# Substitutions in a minibinder against a DUF4347 protein

The surface this binder covers has a pocket between a helix and neighboring strands, an exposed strand edge bearing two tryptophans, and a loop presenting a phenylalanine. It belongs to a DUF4347 domain-containing protein from Eubacteriales. All structures and outcomes here are computed predictions, with none measured in a laboratory.

Target sequence: MGAGYHGGFGETAGSKLLSAAGASSSFVGSRAGDNLKQFALRVKAEDGYTDVVIHGNPDTAEYYYNGKWVYPDHRSVALMIKKDVGYKSGPIRLLSCSAGKKDFGFAQNLANKMGVPVKAPTDTLWVWPNGRITIGPNQFTNTGTWRVFKPKKKGNS

Starting minibinder, 83 residues: IKAAPPVYEIKMRGREVEVDGRRYPFTDRALVPMNEDGTYTLYDPDTKRVYTLSEEEFEKFLEIVKRLVPEEDIKPRDEYELE

The two are predicted to dock like this:
């Protein structure tokens, strides 16, 4: 189990990475042998956004823990984000498959809970070896898009 | 979020591959993933046609292509341009 910077993931600016204090993204819930971390470290940072990388679906995150998949809701993920040493404040780019597919799904619930805008993809998010991102039902079909979900007054999550 | 595997770019030169009675025509090229995570997808970047195969069909497809296509026409790519 890593502690503090020992999680190692959270940098999207490549060669400009500093120790954990300057990280612009964070990674939650990875399995061993997954190339995802290696590719995600090459994803270009987007000014103003903190990247949050986590497996997901339209309604929940997906996290592999102790040999089992668990499906944390937006409240659990919000707590994880607030405890991450790389997140301070501001809008979140959620690199989580289909988290932005529903008009009022995981991304909207997270935005309401966090009180910040959340940018999320409408379909499976594919990260190529050079850090390029495509959004679609397979790695070759880039028919999805990013959506931005602003906090709403219905925040009874 | 998924890691997109790198692909083989294969010059198909108008070849059609038949697997278990299903036909997979290509015009110029086929993009074929080097690794799979349970989805076996072939792509013709010139027509933008996507073919989805079972694991068994994908293995058969690869065997046929490796016999039909000279080694010089099979090149690995770690990305290709998407529109």
């Amino acid at each position: 189990m890593g502690a503090g910077y020992h999680g190692g993931f959270g940098e999207t600016a490549g060669s400009k990475l500093l120790s954990a204090a300057g990280a612009s993204s964070s990674f939650v819930g990875s399995r061993a042998g997954d190339n995802l971390k290696q590719f995600a470290l090459r994803v270009k940072a987007e000014d103003g956004y903190t990247d949050v990388v986590i497996h997901g679906n339209p309604d929940t995150a997906e996290y592999y823990y102790n040999g089992k998949w668990v499906y944390p809701d937006h409240r659990s993920v919000a707590l994880m984000i607030k405890k991450d040493v790389g997140y301070k404040s501001g809008p979140i780019r959620l690199l989580s498959c289909s988290a932005g597919k529903k008009d009022f799904g995981f991304a909207q619930n997270l935005a309401n809970k966090m009180g910040v805008p959340v940018k999320a993809p409408t379909d499976t998010l594919w990260v190529w070896p050079n850090g390029r991102i495509t959004i679609g039902p397979n790695q070759f079909t880039n028919t999805g898009t990013w959506r931005v979900f602003k906090p709403k007054k219905k925040g009874n999550s | 979020i998924k890691a997109a595997p790198p692909v083989y770019e294969i010059k198909m030169r108008g070849r059609e591959v038949e697997v278990d009675g299903r036909r997979y025509p290509f015009t110029d090229r086929a993009l074929v993933p080097m690794n799979e995570d349970g989805t076996y997808t072939l792509y013709d970047p010139d027509t933008k046609r996507v073919y989805t195969l079972s694991e068994e069909e994908f293995e058969k497809f690869l065997e046929i292509v490796k016999r039909l296509v000279p080694e010089e026409d099979i090149k690995p790519r770690d990305e290709y341009e998407l529109e």

Initially, binder I1 sits in the pocket by target L36 and L125, while binder K2 and A4 form backbone hydrogen bonds along the target's L125–V127 edge. The binder's strands meet target F140, and its tail reaches target W128. Each candidate is made from, and compared with, the best design so far, called the baseline.

## A4→G, L31→M and L82→F

Should we consider A4→G, L31→M and L82→F a downgrade? Yes, a large predicted one. Binder A4 lies against target W126 and W128, and binder L31 and L82 touch target F140. The candidate has no reliable pose. Glycine may loosen the segment that pairs with the target strand, though its effect is not isolated.

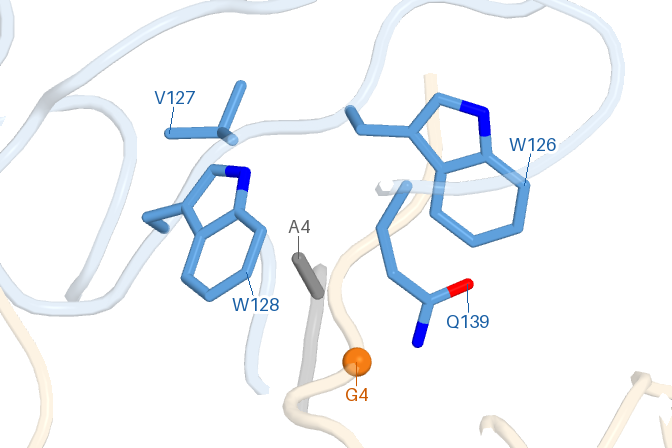
A4→G near target W126 and W128, with the old side chain gray, the new one orange and target residues blue. These views use one predicted model apiece and draw its polar contacts as dashes; the text counts only contacts that most of the models share.

## T27→V, P33→R and I74→L

True or false: T27→V, P33→R and I74→L favor binding? False; predicted binding is much weaker. Only binder P33 has a steady partner beforehand, target F140. A long, charged arginine may fit poorly there, but the resulting complex is too uncertain to tell.

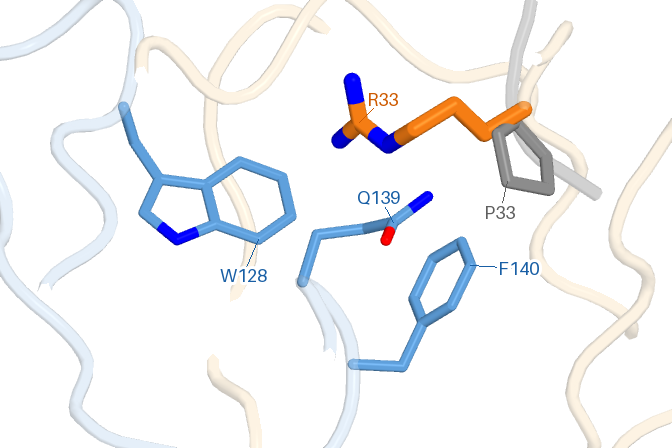
P33→R near target W128, Q139 and F140.

## D78→V, Y80→F and E83→L

Do D78→V, Y80→F and E83→L make binding tighter or looser? Much looser, in the prediction. In the baseline's tail, D78 touches target P129, Y80 touches target W128, and E83 has no lasting contact. Trading two acids for hydrophobic residues may unsettle the tail, but no dependable pose shows how.

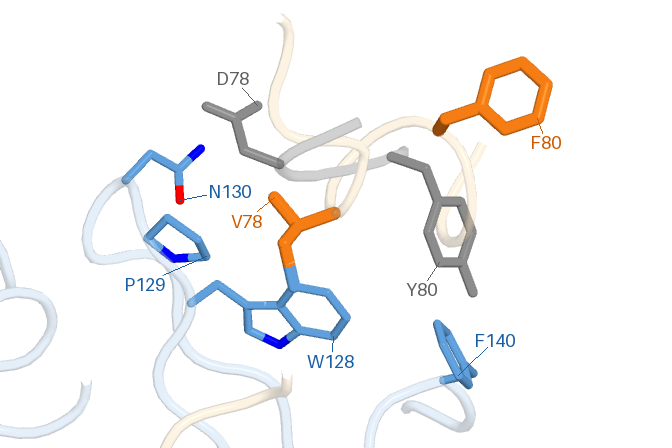
Y80→F and D78→V near target W128, P129 and F140.

## K2→Y and P33→A

Do K2→Y and P33→A disrupt association? No, predicted association improves greatly, and both enter the baseline. Binder Y2 keeps lysine's backbone bonds and its contacts with target T124 and W126, adding target C97. Binder A33 still meets target F140, while binder L82 gains target W128. An aromatic ring plausibly suits the tryptophan surface better than flexible lysine, although either substitution could drive the gain.

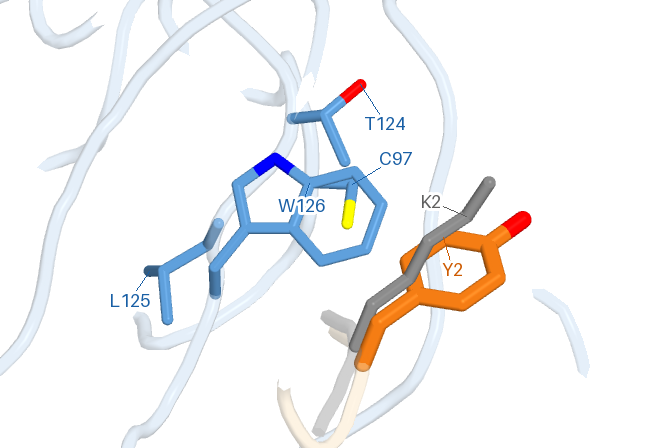
K2→Y near target C97, T124 and W126.

## I1→M and A3→L

Do I1→M and A3→L enhance affinity? No, predicted affinity falls. Binder M1 reaches target F39, I54 and C97 but loses target H55 and V127. Binder L3 extends along the target helix to Q38 and R42. The pose shifts, separating binder Y2 from target C97, so the two substitutions together may unseat the N-terminus.

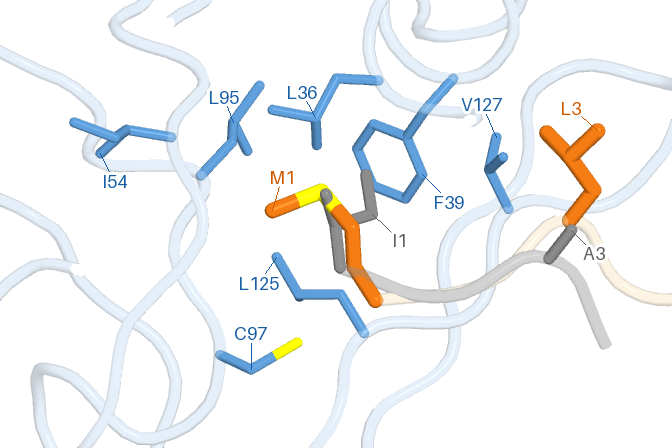
I1→M and A3→L near target L36, F39, C97 and L125.

## P5→D and L82→K

Is the candidate with P5→D and L82→K a step down? Yes, it is predicted to be. Binder D5 trades proline's contacts with target W126 and Q139 for a salt bridge to target R42. Binder K82 loses leucine's hold on target W128 and T134, and binder I1 loses target V53 and H55. These losses may outweigh the new charge pair.

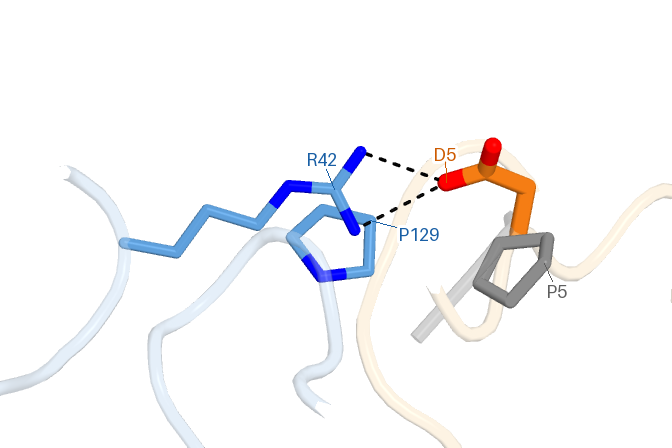
P5→D near target R42 and P129, with the old binder laid onto the new pose.

## I1→M and L82→K

True or false: I1→M with L82→K helps binding? False; the pair is predicted to hurt it badly. The substitutions alter the binder's pocket residue and put a charge where its tail meets target W128. Disturbing both ends may explain why no convincing pose emerges.

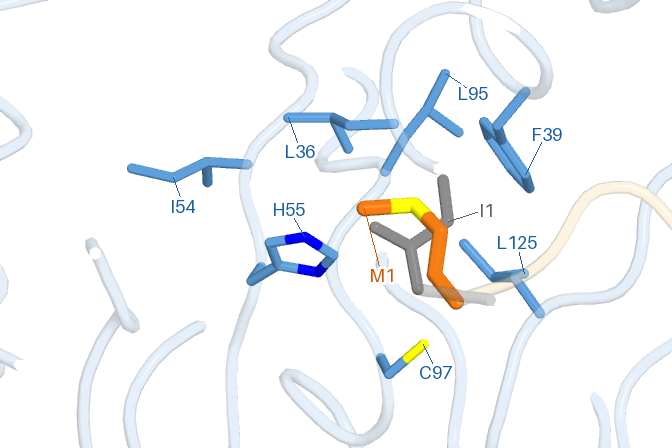
I1→M near target L36, H55 and L125.

## E79→D, Y80→L and E81→R

Can you say whether E79→D, Y80→L and E81→R tighten or loosen binding? They loosen predicted binding considerably. Binder L80 keeps target W128 but, unlike tyrosine, misses target F140. A faint contact with target N130 passes from binder position 79 to 81, and binder P5 loses its hydrogen bond to target Q139. Spanning both target aromatics may require a ring.

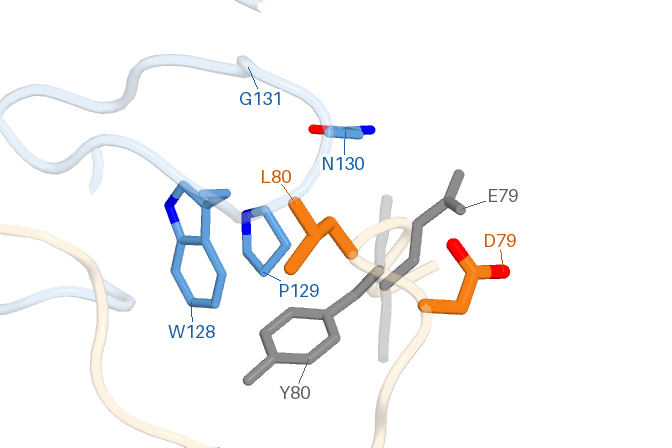
Y80→L and E79→D near target W128 and N130, with the old binder laid onto the new pose.

## A3→L, P5→D and Y80→F

Do A3→L, P5→D and Y80→F disrupt association? No, they promote it in the model, and all three are carried forward. Binder L3 lies along target N35, Q38, F39 and R42. That arginine also forms a salt bridge with binder D5 and a hydrogen bond with binder A4's backbone. Binder F80 spans target W128 and F140 without tyrosine's hydroxyl.

Each substitution has already appeared in a losing candidate. Perhaps L3 and D5 cooperate around the arginine, or perhaps their earlier companions cause those losses.

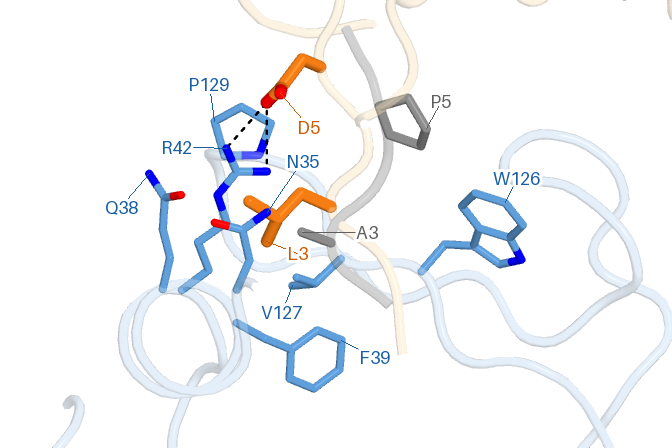
A3→L and P5→D near target N35, Q38, F39 and R42.

## A4→V, L31→F and E81→Q

Is affinity enhanced by A4→V, L31→F and E81→Q? No, computed affinity is diminished. Binder V4 keeps its hydrogen bonds and adds packing against target W126 and V127. Binder F31 still meets target F140, and binder Q81 still grazes target R132. Binder A33 loses target W128, hinting that extra bulk holds the surfaces apart.

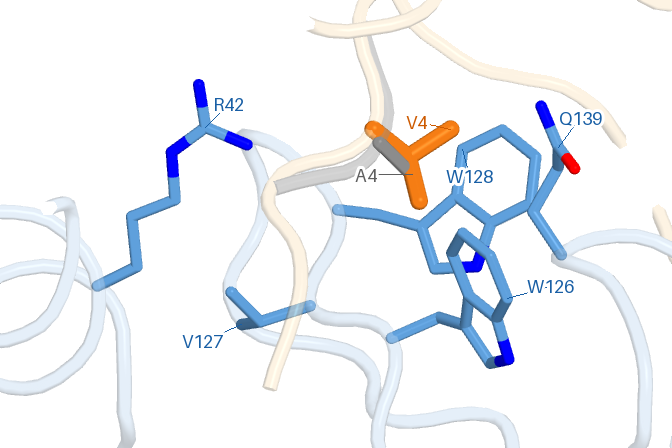
A4→V near target W126, V127 and W128.

## Y2→P and E79→A

Should Y2→P with E79→A count as a downgrade? Yes, a severe one by prediction. Proline lacks an amide hydrogen, and binder P2 loses the backbone bond to target L125. Binder A79 also gives up glutamate's hydrogen bond to target N130. Either loss, or the missing aromatic ring, could matter.

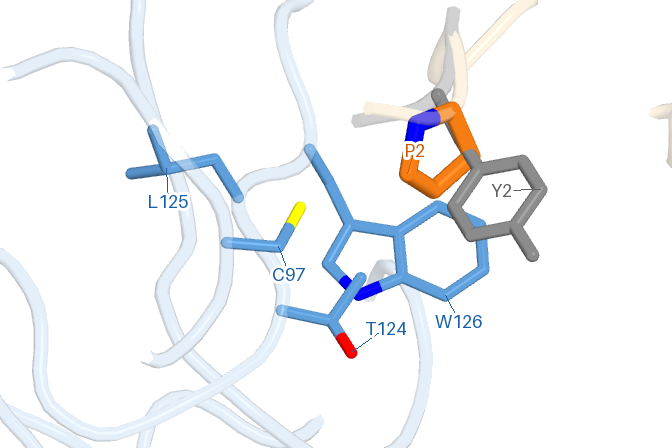
Y2→P near target T124, L125 and W126.

## N35→L and L82→F

True or false: binder substitutions N35→L and L82→F favor binding? False; predicted binding is about the same, so the baseline stays. Binder L35 exchanges a hydrogen bond to target Q139 for packing against target W126. Binder F82 keeps target W128, R132 and F140, adding a backbone hydrogen bond to that arginine. Gains and losses may cancel.

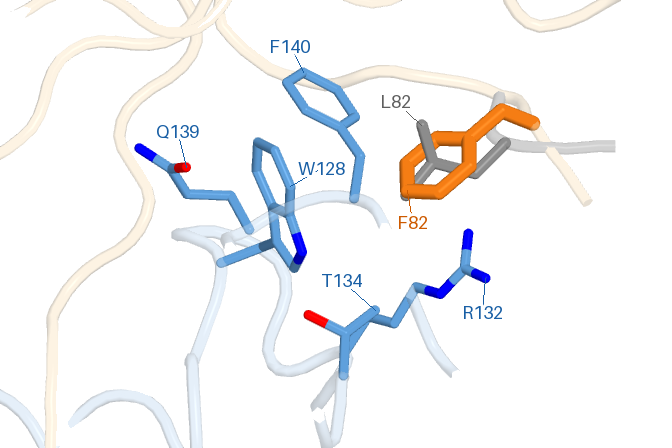
L82→F near target W128, R132 and F140.

## Y2→E, A33→V and D78→P

Is association disrupted by Y2→E, A33→V and D78→P? Yes, strongly in the model. Binder E2 and V33 keep their predecessors' partners, while binder P78 loses a glancing contact with target P129. Hydrogen bonds from binder A4 to target R42 and binder E36 to target N35 disappear. Glutamate may cover target W126 less well than tyrosine.

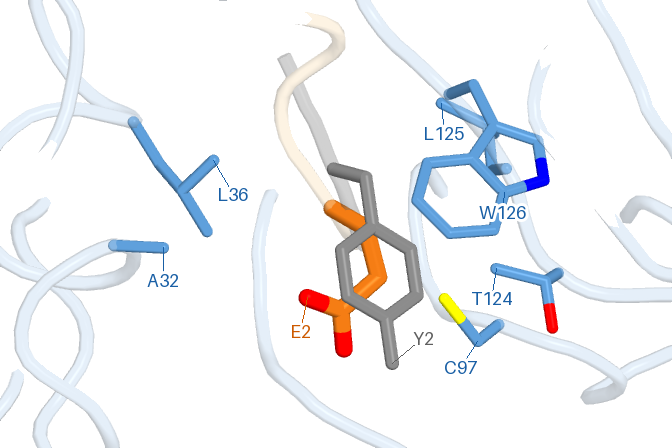
Y2→E near target C97, T124 and W126.

## Y2→E, E36→D and V50→T

Do Y2→E, E36→D and V50→T raise affinity? No, expected affinity drops sharply. Binder E2 retains the backbone pairing, but the shorter D36 loses its hydrogen bond to target N35. Binder T50 only brushes target N138, where valine packs. A second loss involving E2 casts suspicion on it without isolating it.

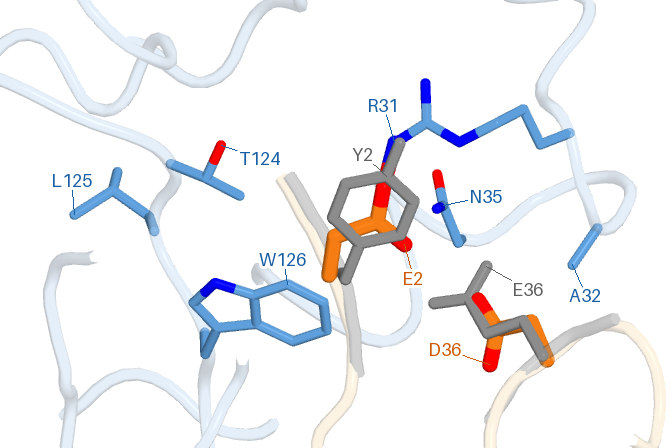
Y2→E and E36→D near target N35, T124 and W126.

## I1→M, Y2→K and V65→A

Does the candidate with I1→M, Y2→K and V65→A show greater affinity? No, its predicted affinity is lower. Binder M1 adds target V53, I54 and L95, binder K2 keeps tyrosine's partners, and helical position 65 stays off the interface. However, binder A4 loses its bond to target R42, and binder A33 loses target W128. Reaching more of the pocket apparently fails to compensate.

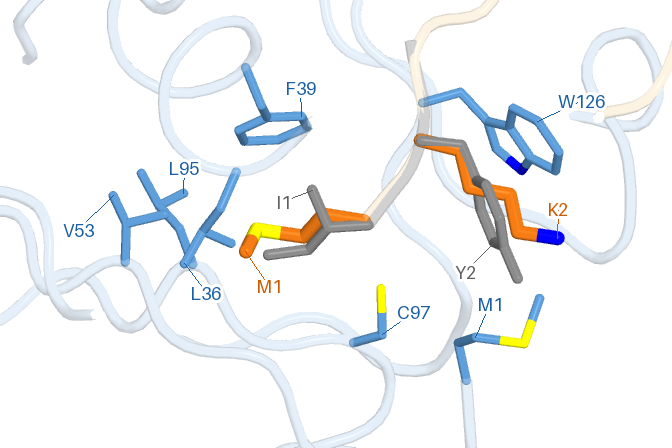
I1→M and Y2→K near target L36, V53, L95 and W126.

## Y2→I and L3→Y

Would you call Y2→I with L3→Y a downgrade? Yes, the predicted decline is large. Binder I2 preserves the strand contacts, but Y3 leaves target N35, Q38 and R42, keeping target F39 and gaining P129. Binder A4 and D5 both lose their links to target R42, suggesting that the ring fits this helix poorly.

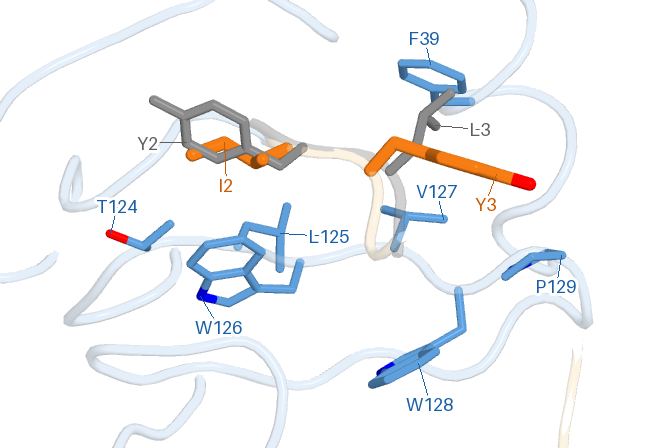
Y2→I and L3→Y near target F39, W126 and P129.

## N35→Q, F80→L and L82→A

True or false: N35→Q, F80→L and L82→A in the binder strengthen binding? False; modelled binding weakens greatly. In the baseline, binder N35 bonds to target Q139, while F80 and L82 cover target W128 and F140. Shrinking both tail residues probably uncovers those rings, though the candidate cannot be placed with confidence.

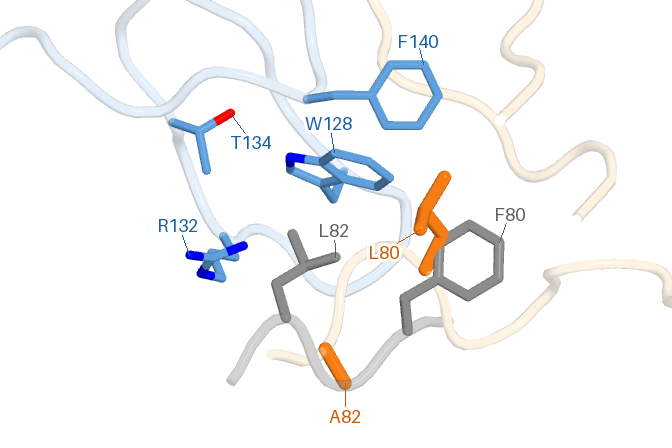
F80→L and L82→A near target W128, R132 and F140.

## L3→F, Y43→R and E79→F

Is the hold tighter or looser with L3→F, Y43→R and E79→F? Far looser, according to the prediction. Beforehand, binder L3 fits the target helix, Y43 meets target F140, and E79 bonds to target N130. Added bulk or misplaced charge could be responsible, but without a trustworthy pose the cause remains open.

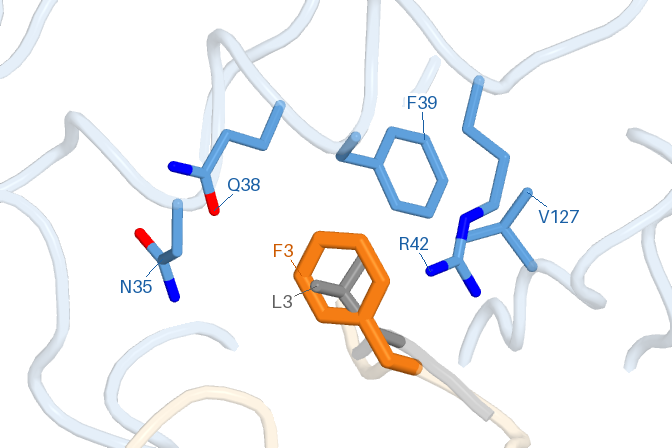
L3→F near target N35, Q38, F39 and R42.

## The resulting design

The best design carries K2→Y, A3→L, P5→D, P33→A and Y80→F. It is predicted to bind far better than the start, with a confidently modelled interface.

Final sequence: IYLADPVYEIKMRGREVEVDGRRYPFTDRALVAMNEDGTYTLYDPDTKRVYTLSEEEFEKFLEIVKRLVPEEDIKPRDEFELE

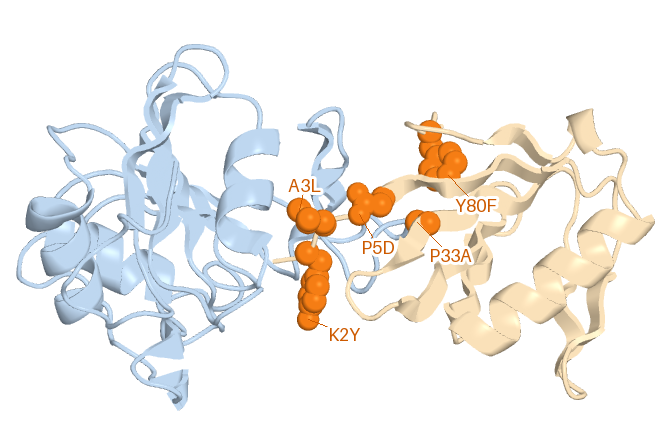
The final complex, with the target pale blue, the binder pale orange and side chains that differ from the start as orange spheres.

## What this target wants

At the binder's N-terminus, the predictions favor isoleucine at position 1 in the pocket, tyrosine at 2 against target W126, and alanine at 4, with the backbone paired to target L125 and V127. Leucine at 3 and aspartate at 5 together engage the target helix around R42.

Around target W128 and F140, they favor a small residue at binder position 33, an aromatic ring at 80 and a substantial hydrophobic side chain at 82, where leucine and phenylalanine both appear acceptable. Glutamates at binder positions 36 and 79 supply hydrogen bonds to target N35 and N130.

The predictions disfavor candidates with methionine at binder position 1, proline, glutamate, lysine or isoleucine at 2, a ring at 3, leucine at 80, or positive charge at 33, 43 or 82. Because every candidate combines substitutions, these preferences are inferences, and a substitution that loses in one combination may still belong in another.